User: What surface does this minibinder cover on its target, a cell wall hydrolase SleB domain-containing protein from Candidatus Thorarchaeota archaeon SMTZ-45?

Target: MNGEGQVYTADAINPLDVDSTLMAKMIFAEDAGGGPQAWIAVGNAALNRLKSGRYGKSLSQVIKGMSSAIQTKSPQWQKADNLEFNDFEQRVFNKIKDVTDGLVSGKIPDTIKGATHFENLNRFPLPYWAKDMDAVARVGRHTYFREKPRLDTKKGE

Starting binder: MIEKVFKKLKEFLDDFNFDPDEEDFEKIYEELKSSDGETKEEFIKSLVKLLRKYGLLIDDFDDEEIELMLKYVEKLVD

Structure prediction before any mutation:
Amino acid sequence: MNGEGQVYTADAINPLDVDSTLMAKMIFAEDAGGGPQAWIAVGNAALNRLKSGRYGKSLSQVIKGMSSAIQTKSPQWQKADNLEFNDFEQRVFNKIKDVTDGLVSGKIPDTIKGATHFENLNRFPLPYWAKDMDAVARVGRHTYFREKPRLDTKKGE
Amino acid sequence: MIEKVFKKLKEFLDDFNFDPDEEDFEKIYEELKSSDGETKEEFIKSLVKLLRKYGLLIDDFDDEEIELMLKYVEKLVD
Repeated sequence: MNGEGQVYTADAINPLDVDSTLMAKMIFAEDAGGGPQAWIAVGNAALNRLKSGRYGKSLSQVIKGMSSAIQTKSPQWQKADNLEFNDFEQRVFNKIKDVTDGLVSGKIPDTIKGATHFENLNRFPLPYWAKDMDAVARVGRHTYFREKPRLDTKKGE
Repeated sequence: MIEKVFKKLKEFLDDFNFDPDEEDFEKIYEELKSSDGETKEEFIKSLVKLLRKYGLLIDDFDDEEIELMLKYVEKLVD
């Protein structure tokens, strides 16, 4: 008998692969042309949101809540959601999936200093919420924002 | 013809968040507009070279991948 009982039965579907696939779909919808470093950064924003506990209890909740492409059902999201790609798009998605596999397995470190928000400021104006945040990284075409430290938090005082 | 391909190419690049520089895109268009008699493959290879010359593509996509992208875009105008 193998030593992995529950894993063979209840966990035939790999939860990390489900999370990785959803993250890859989101990244395809948000920044398919960004390249590996940009994809890593978008994925880290989702992981940082999850780690904070302020944006959802699961990676699925976090990703669905953070992506306007998902929320508006953009054309790129519809392609990714349905896995309906041409040959080029399929190659891009596969490259993104390799990155997200590394992210959800913990192999790739945070590259955006704990940022949770991003925007393409070349295409869109500074978002309202960015005024209360610190711009801490630029990766690809996105600027990444982190919440300011809470100076009036009760830090044991 | 070439105008339709370029319009579709810009839309495709925008969807992928490539964010191409308009002035460089116009220069590429003008350089290709002077071409005549080119086969479909010659056109695609010339376009790949120009997109790289003007820095509109990231290094993580090789020429074969960009050719696939351009062939897809060209089919959209048919």

Expert: It covers a mostly helical patch, including target F28 to P36 and N86 to K95, with Q76 and the loop residues N120, R123 and R141. The binder presents helix 1, helix 4 and two loops. All structures and binding outcomes here come from computation, not experiment.

User: What are F16Y, E64D and E65D together likely to do to binding?

Expert: Likely diminish it. Binder F16, in helix 1, lies among target F28, A32, F88 and V92. Tyrosine hydrogen-bonds to target K79 and E89 but leaves F88 and V92. In helix 4, D65 adds a salt bridge to target R91 yet also leaves F88, while position 64 still only grazes R91. Lost nonpolar contact may outweigh the polar gains.

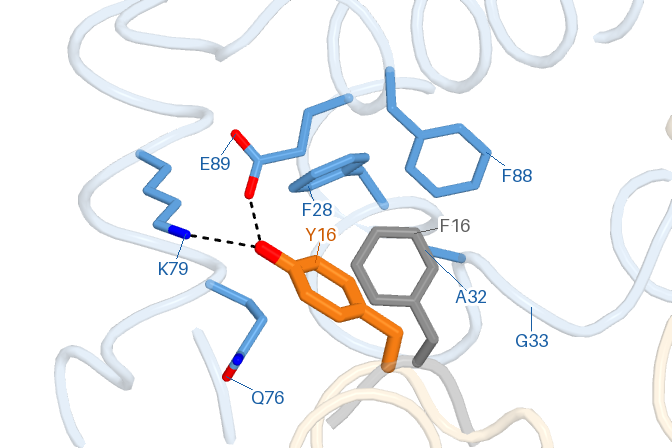
F16Y near target F28, F88 and E89, with the old side chain gray, the new one orange and target residues blue. Throughout, dashed lines are the polar contacts of just the one model drawn; the text goes by what most predictions agree on, which may be fewer bonds.

User: Does N17L lose or gain affinity relative to the working design, still the starting binder?

Expert: It is predicted to lose a great deal. Binder N17, in the loop after helix 1, hydrogen-bonds to target D31 and N120. Leucine's side chain cannot, which may explain why this candidate has no reliable binding position.

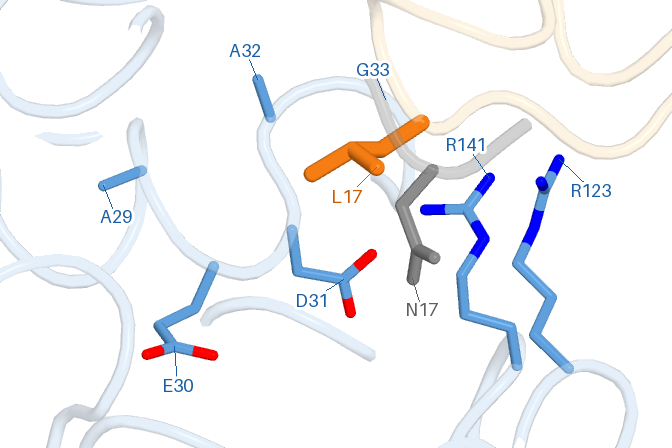
N17L near target D31, R123 and R141.

User: Does D60A compromise recognition of the target?

Expert: No, predicted recognition is about the same. This binder loop position touches target P36 either way, and the alanine's backbone gains a hydrogen bond to target K95. The carboxylate seems dispensable.

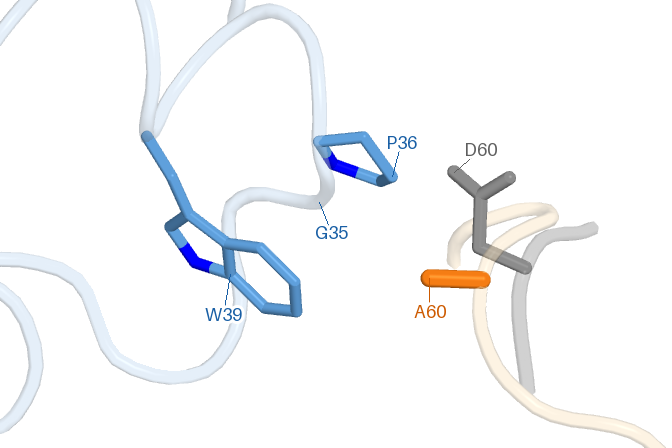
D60A near target G35, P36 and W39.

User: Is the candidate with D60N, F61G and L68R worse at binding than the working design?

Expert: Yes, it is predicted to be far worse, and its placement is uncertain. Glycine removes the binder ring that meets target F88 and V92, while R68 puts positive charge where leucine meets target R91. Either could hurt, and the effect of D60N beside target P36 cannot be separated.

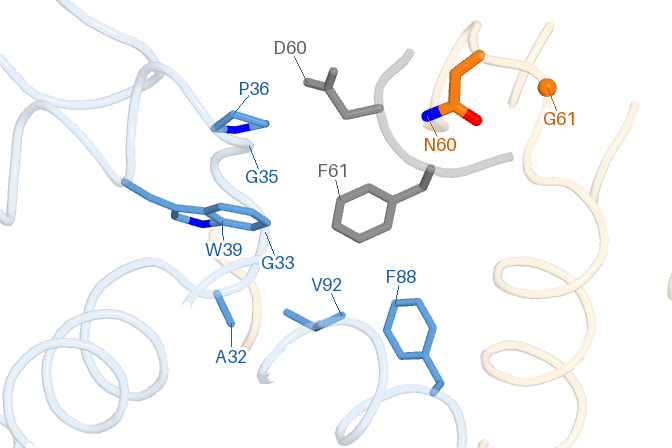
D60N and F61G overlaid on the earlier pose, near target P36, F88 and V92.

User: Does D15F damage the interface?

Expert: Yes, binding likely suffers. Binder D15, in helix 1, touches target Q76, and phenylalanine extends that contact to P75 and K79. However, neighbouring binder F16 loses its packing against target G33, Q76 and V92, so the added bulk may unseat it.

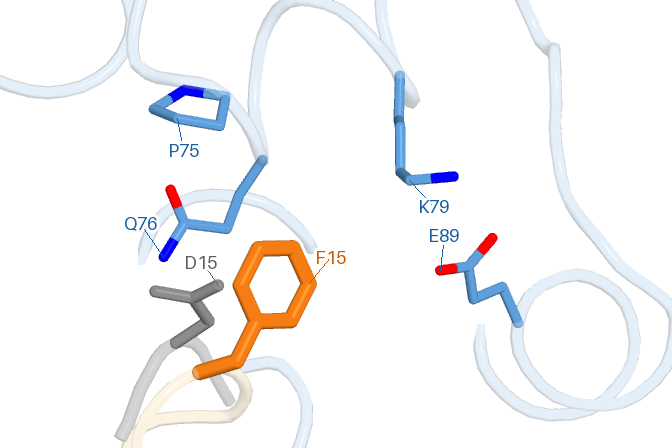
D15F near target P75, Q76 and K79.

User: What's D60E likely to do to binding?

Expert: Likely very little. Like alanine, glutamate keeps the contact with target P36 and adds a backbone hydrogen bond to K95, a bond that needs no particular side chain. The working design stays unchanged.

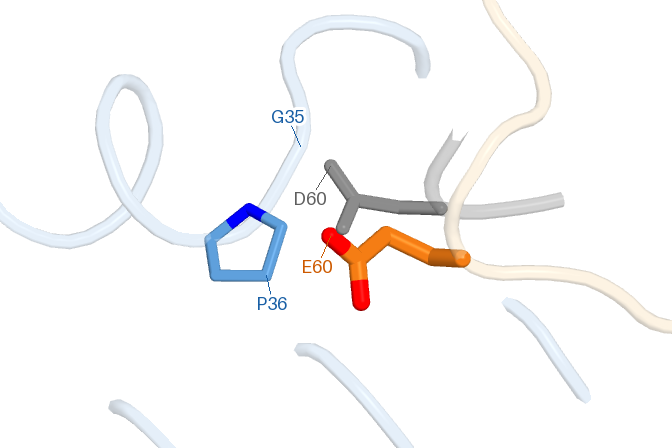
D60E near target G35 and P36.

User: Do N17S, D60N and E65I together lose or gain affinity?

Expert: They lose predicted affinity. Binder S17 bonds to the backbone of target E30 instead of to D31, N120 and R141. Binder N60 shifts from target P36 to G35, and I65 touches target F88, R91 and K95 but cannot keep the K95 salt bridge. The lost polar pairings are plausible causes.

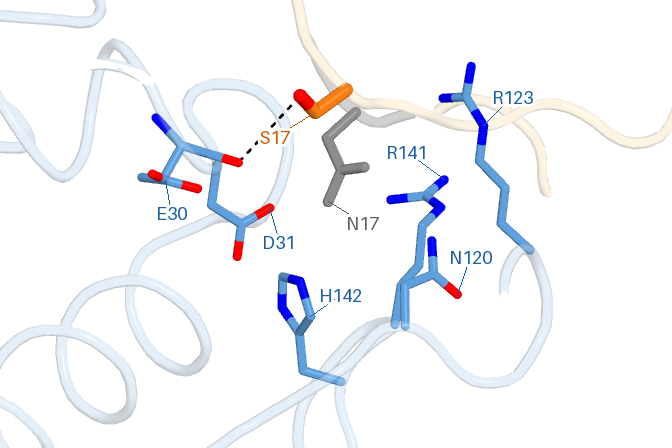
N17S near target E30, D31, N120 and R141.

User: Does F12Y compromise recognition?

Expert: No, modelled recognition improves. The ring in binder helix 1 still rests against target F88, and tyrosine adds hydrogen bonds to target N86 and E89. Its hydroxyl apparently finds polar partners without sacrificing packing. This candidate becomes the working design.

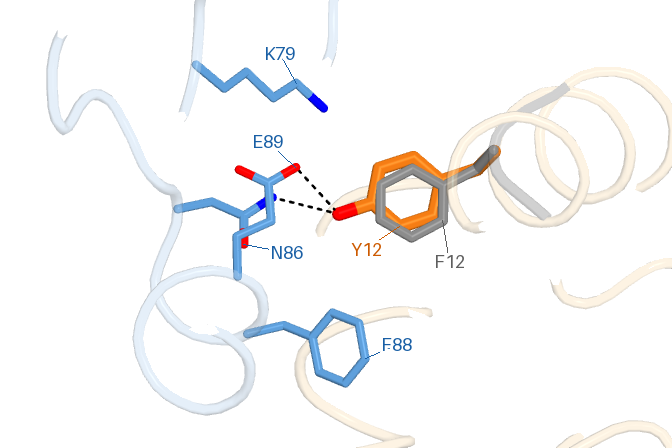
F12Y near target N86, F88 and E89.

User: Is a candidate with Y12L, D15L and M69F worse than that one?

Expert: Yes, far worse in the prediction, with no dependable pose. Binder L12 lacks the hydroxyl to bond with target N86 and E89. L15 puts a nonpolar group by target Q76, and F69 stiffens a helix 4 side chain that meets target F88. No single swap can be blamed.

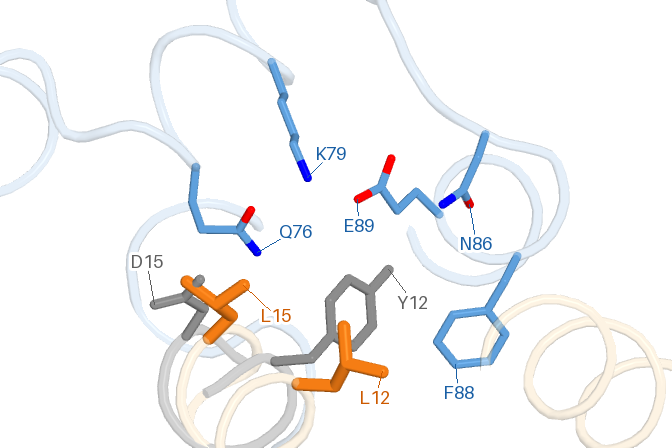
Y12L and D15L near target Q76, N86, F88 and E89.

User: Do N17Q and E65D damage the interface?

Expert: Yes, binding likely suffers. Binder Q17 keeps a backbone bond to target R141 but trades D31, N120 and R123 for the E30 backbone. The shorter binder D65 forms its salt bridge with target R91 instead of K95. Both swaps preserve chemistry, so side-chain length may matter.

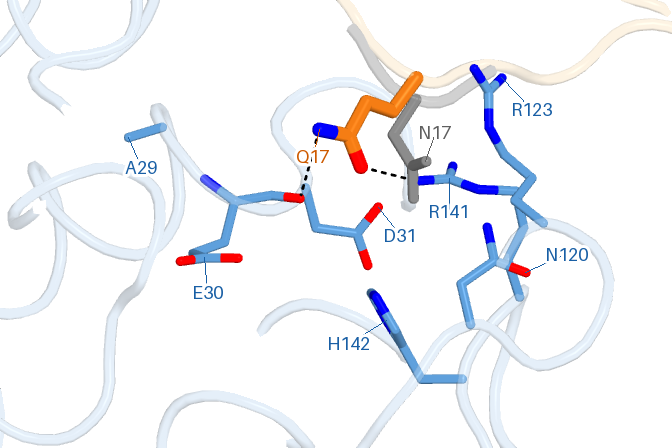
N17Q near target E30, D31, N120 and R123.

User: What are L13W, D19K and E64A likely to do to binding?

Expert: Likely diminish it sharply, and the binder cannot be placed reliably. In the working design, binder D19 and E64 form salt bridges with target R123 and R91. Lysine reverses one charge and alanine removes the other. Binder L13 has no consistent target contact, though tryptophan there might disturb the fold.

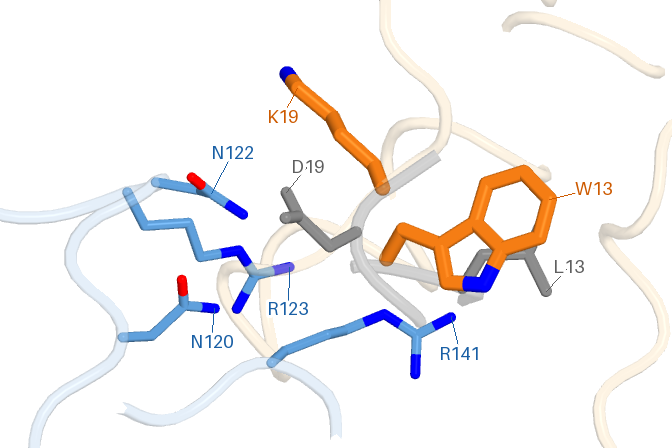
D19K and L13W overlaid on the earlier pose, near target R123 and R141.

User: Does L68A lose or gain affinity?

Expert: It loses affinity in the model. Binder L68 lies against target D87, F88 and R91, and alanine appears too short to reach them. The salt bridge from binder E64 to target R91 also disappears, so leucine may help seat helix 4.

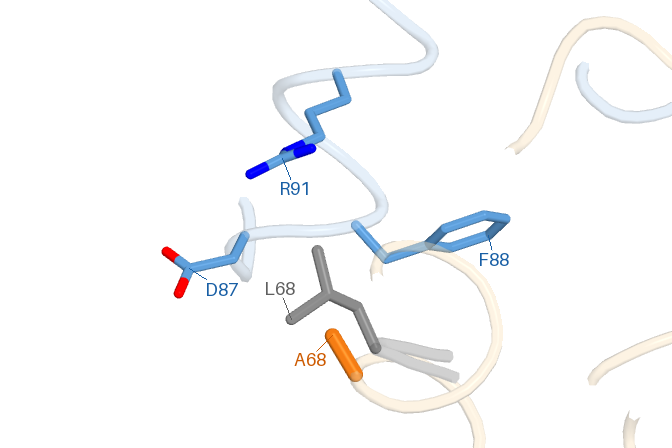
L68A near target D87, F88 and R91.

User: Do I58T, D60E and F61Y compromise recognition?

Expert: No, recognition is predicted to stay about level. Binder Y61 keeps target F88 and V92 and bonds to the A32 backbone, but leaves W39 and K95. Binder E60 loses target P36, and T58 gives up a faint contact with target G33 to G35. Gains and losses may cancel, and none of these swaps is kept.

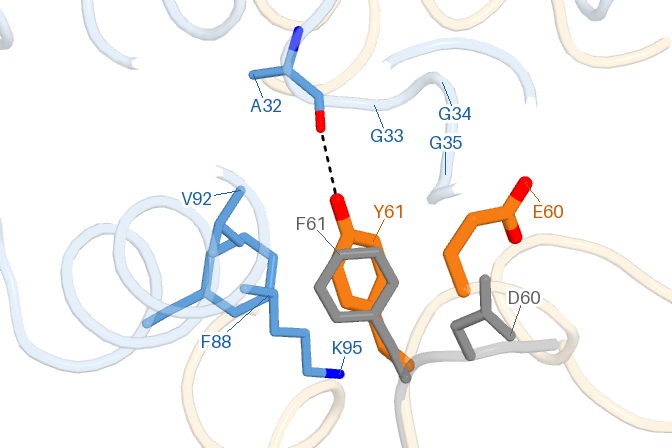
F61Y and D60E near target A32, F88, V92 and K95.

User: Is the candidate with D15E, F16M and I58D worse than the working design?

Expert: No, it is predicted to be better, and all three swaps carry forward. Flexible binder M16 touches less than phenylalanine does, but retains target F28, F88, E89 and the backbone bond to G33. Binder E15 keeps its backbone bond to target Q76, and D58 settles against target G35.

Elsewhere, binder F18 reaches target F88 and binder D60 gains a salt bridge to K95, while binder N17 loses its bonds to D31 and N120. The interface may settle better overall, but no one swap earns the credit.

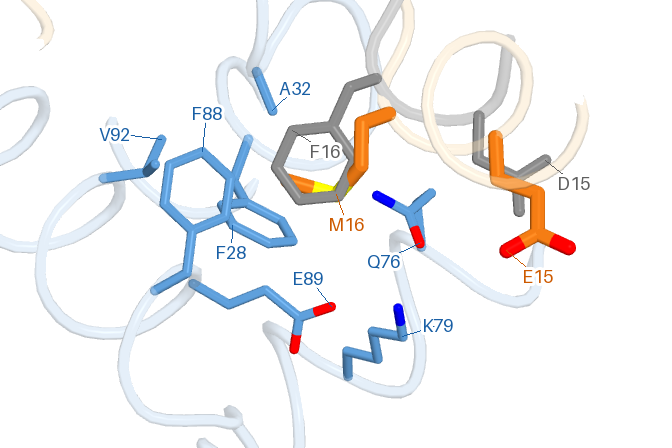
F16M and D15E near target F28, Q76, F88 and E89.

User: Do Y12E, F61H and L68P damage the interface?

Expert: Yes, binding likely suffers badly, with no trustworthy pose. All three original binder residues touch target F88. Glutamate removes a ring and may repel target E89, histidine brings polarity near target W39 and V92, and proline may distort helix 4.

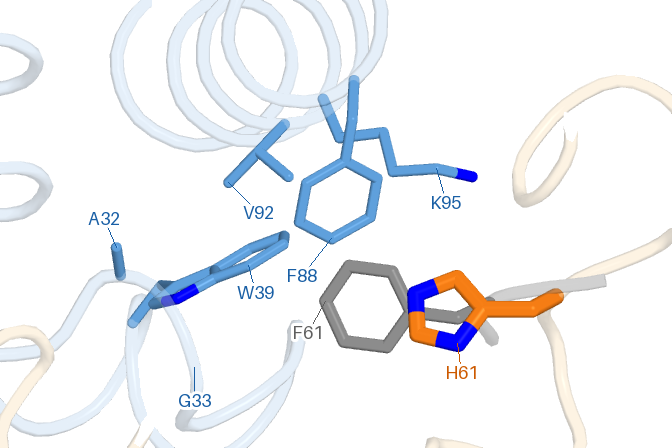
F61H overlaid on the earlier pose, near target W39, F88 and V92.

User: What are S34N and D60V likely to do to binding?

Expert: Likely enhance it, and both enter the working design. Binder V60 gives up the salt bridge to target K95 but keeps the backbone bond and nestles against P36 and K95. Valine may suit the proline ring and lysine's hydrocarbon stem. Binder loop position 34 has no consistent target contact either way, though an indirect effect remains possible.

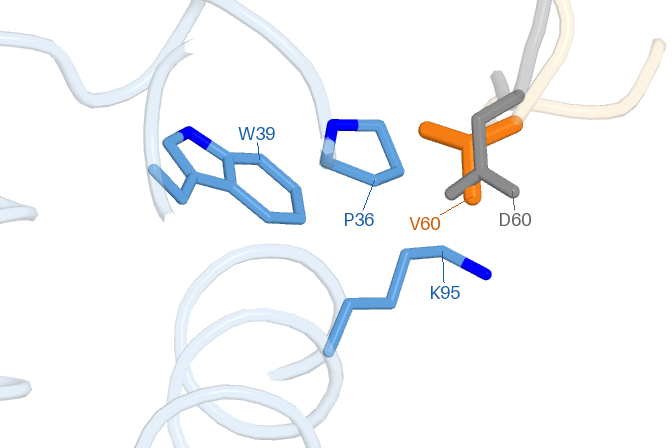
D60V near target P36, W39 and K95.

User: Does E64Q lose or gain affinity?

Expert: Neither, as predicted, and the swap is not kept. Binder E64's salt bridge to target R91 fades to a light touch. That bridge may add little, perhaps because binder E65 also pairs with R91 in the working design.

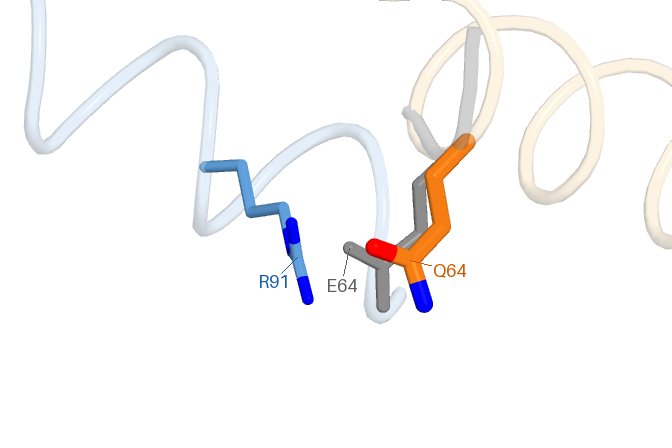
E64Q near target R91.

User: Which design comes out best, and what does this target want?

Expert: The best carries F12Y, D15E, F16M, S34N, I58D and D60V. It has a confidently modelled interface and is predicted to bind far better than the starting binder.

Final binder: MIEKVFKKLKEYLDEMNFDPDEEDFEKIYEELKNSDGETKEEFIKSLVKLLRKYGLLDDVFDDEEIELMLKYVEKLVD

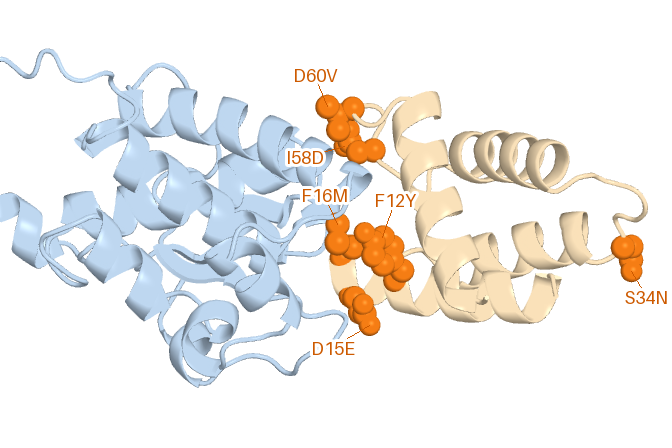
The final complex, with the target pale blue, the binder pale orange and side chains changed from the start as orange spheres.

The predictions favor surrounding target F88 with nonpolar side chains from binder positions 12, 16, 18, 61, 68 and 69. The clearest preferences are tyrosine at 12, which also bonds to target N86 and E89, and leucine over alanine at 68. Methionine at 16, an aromatic ring at 61 and valine at 60 fit too, though these were tested only in combinations.

Around that core, they favor asparagine at binder 17, even though its hydrogen bonds do not persist in the final model. Acidic residues at 19, near target R141, and at 65, facing R91 and K95, also look suitable, while the charge at 64 seems optional. They disfavor leucine at 17, phenylalanine at 15, and combinations that strip away the packing around target F88.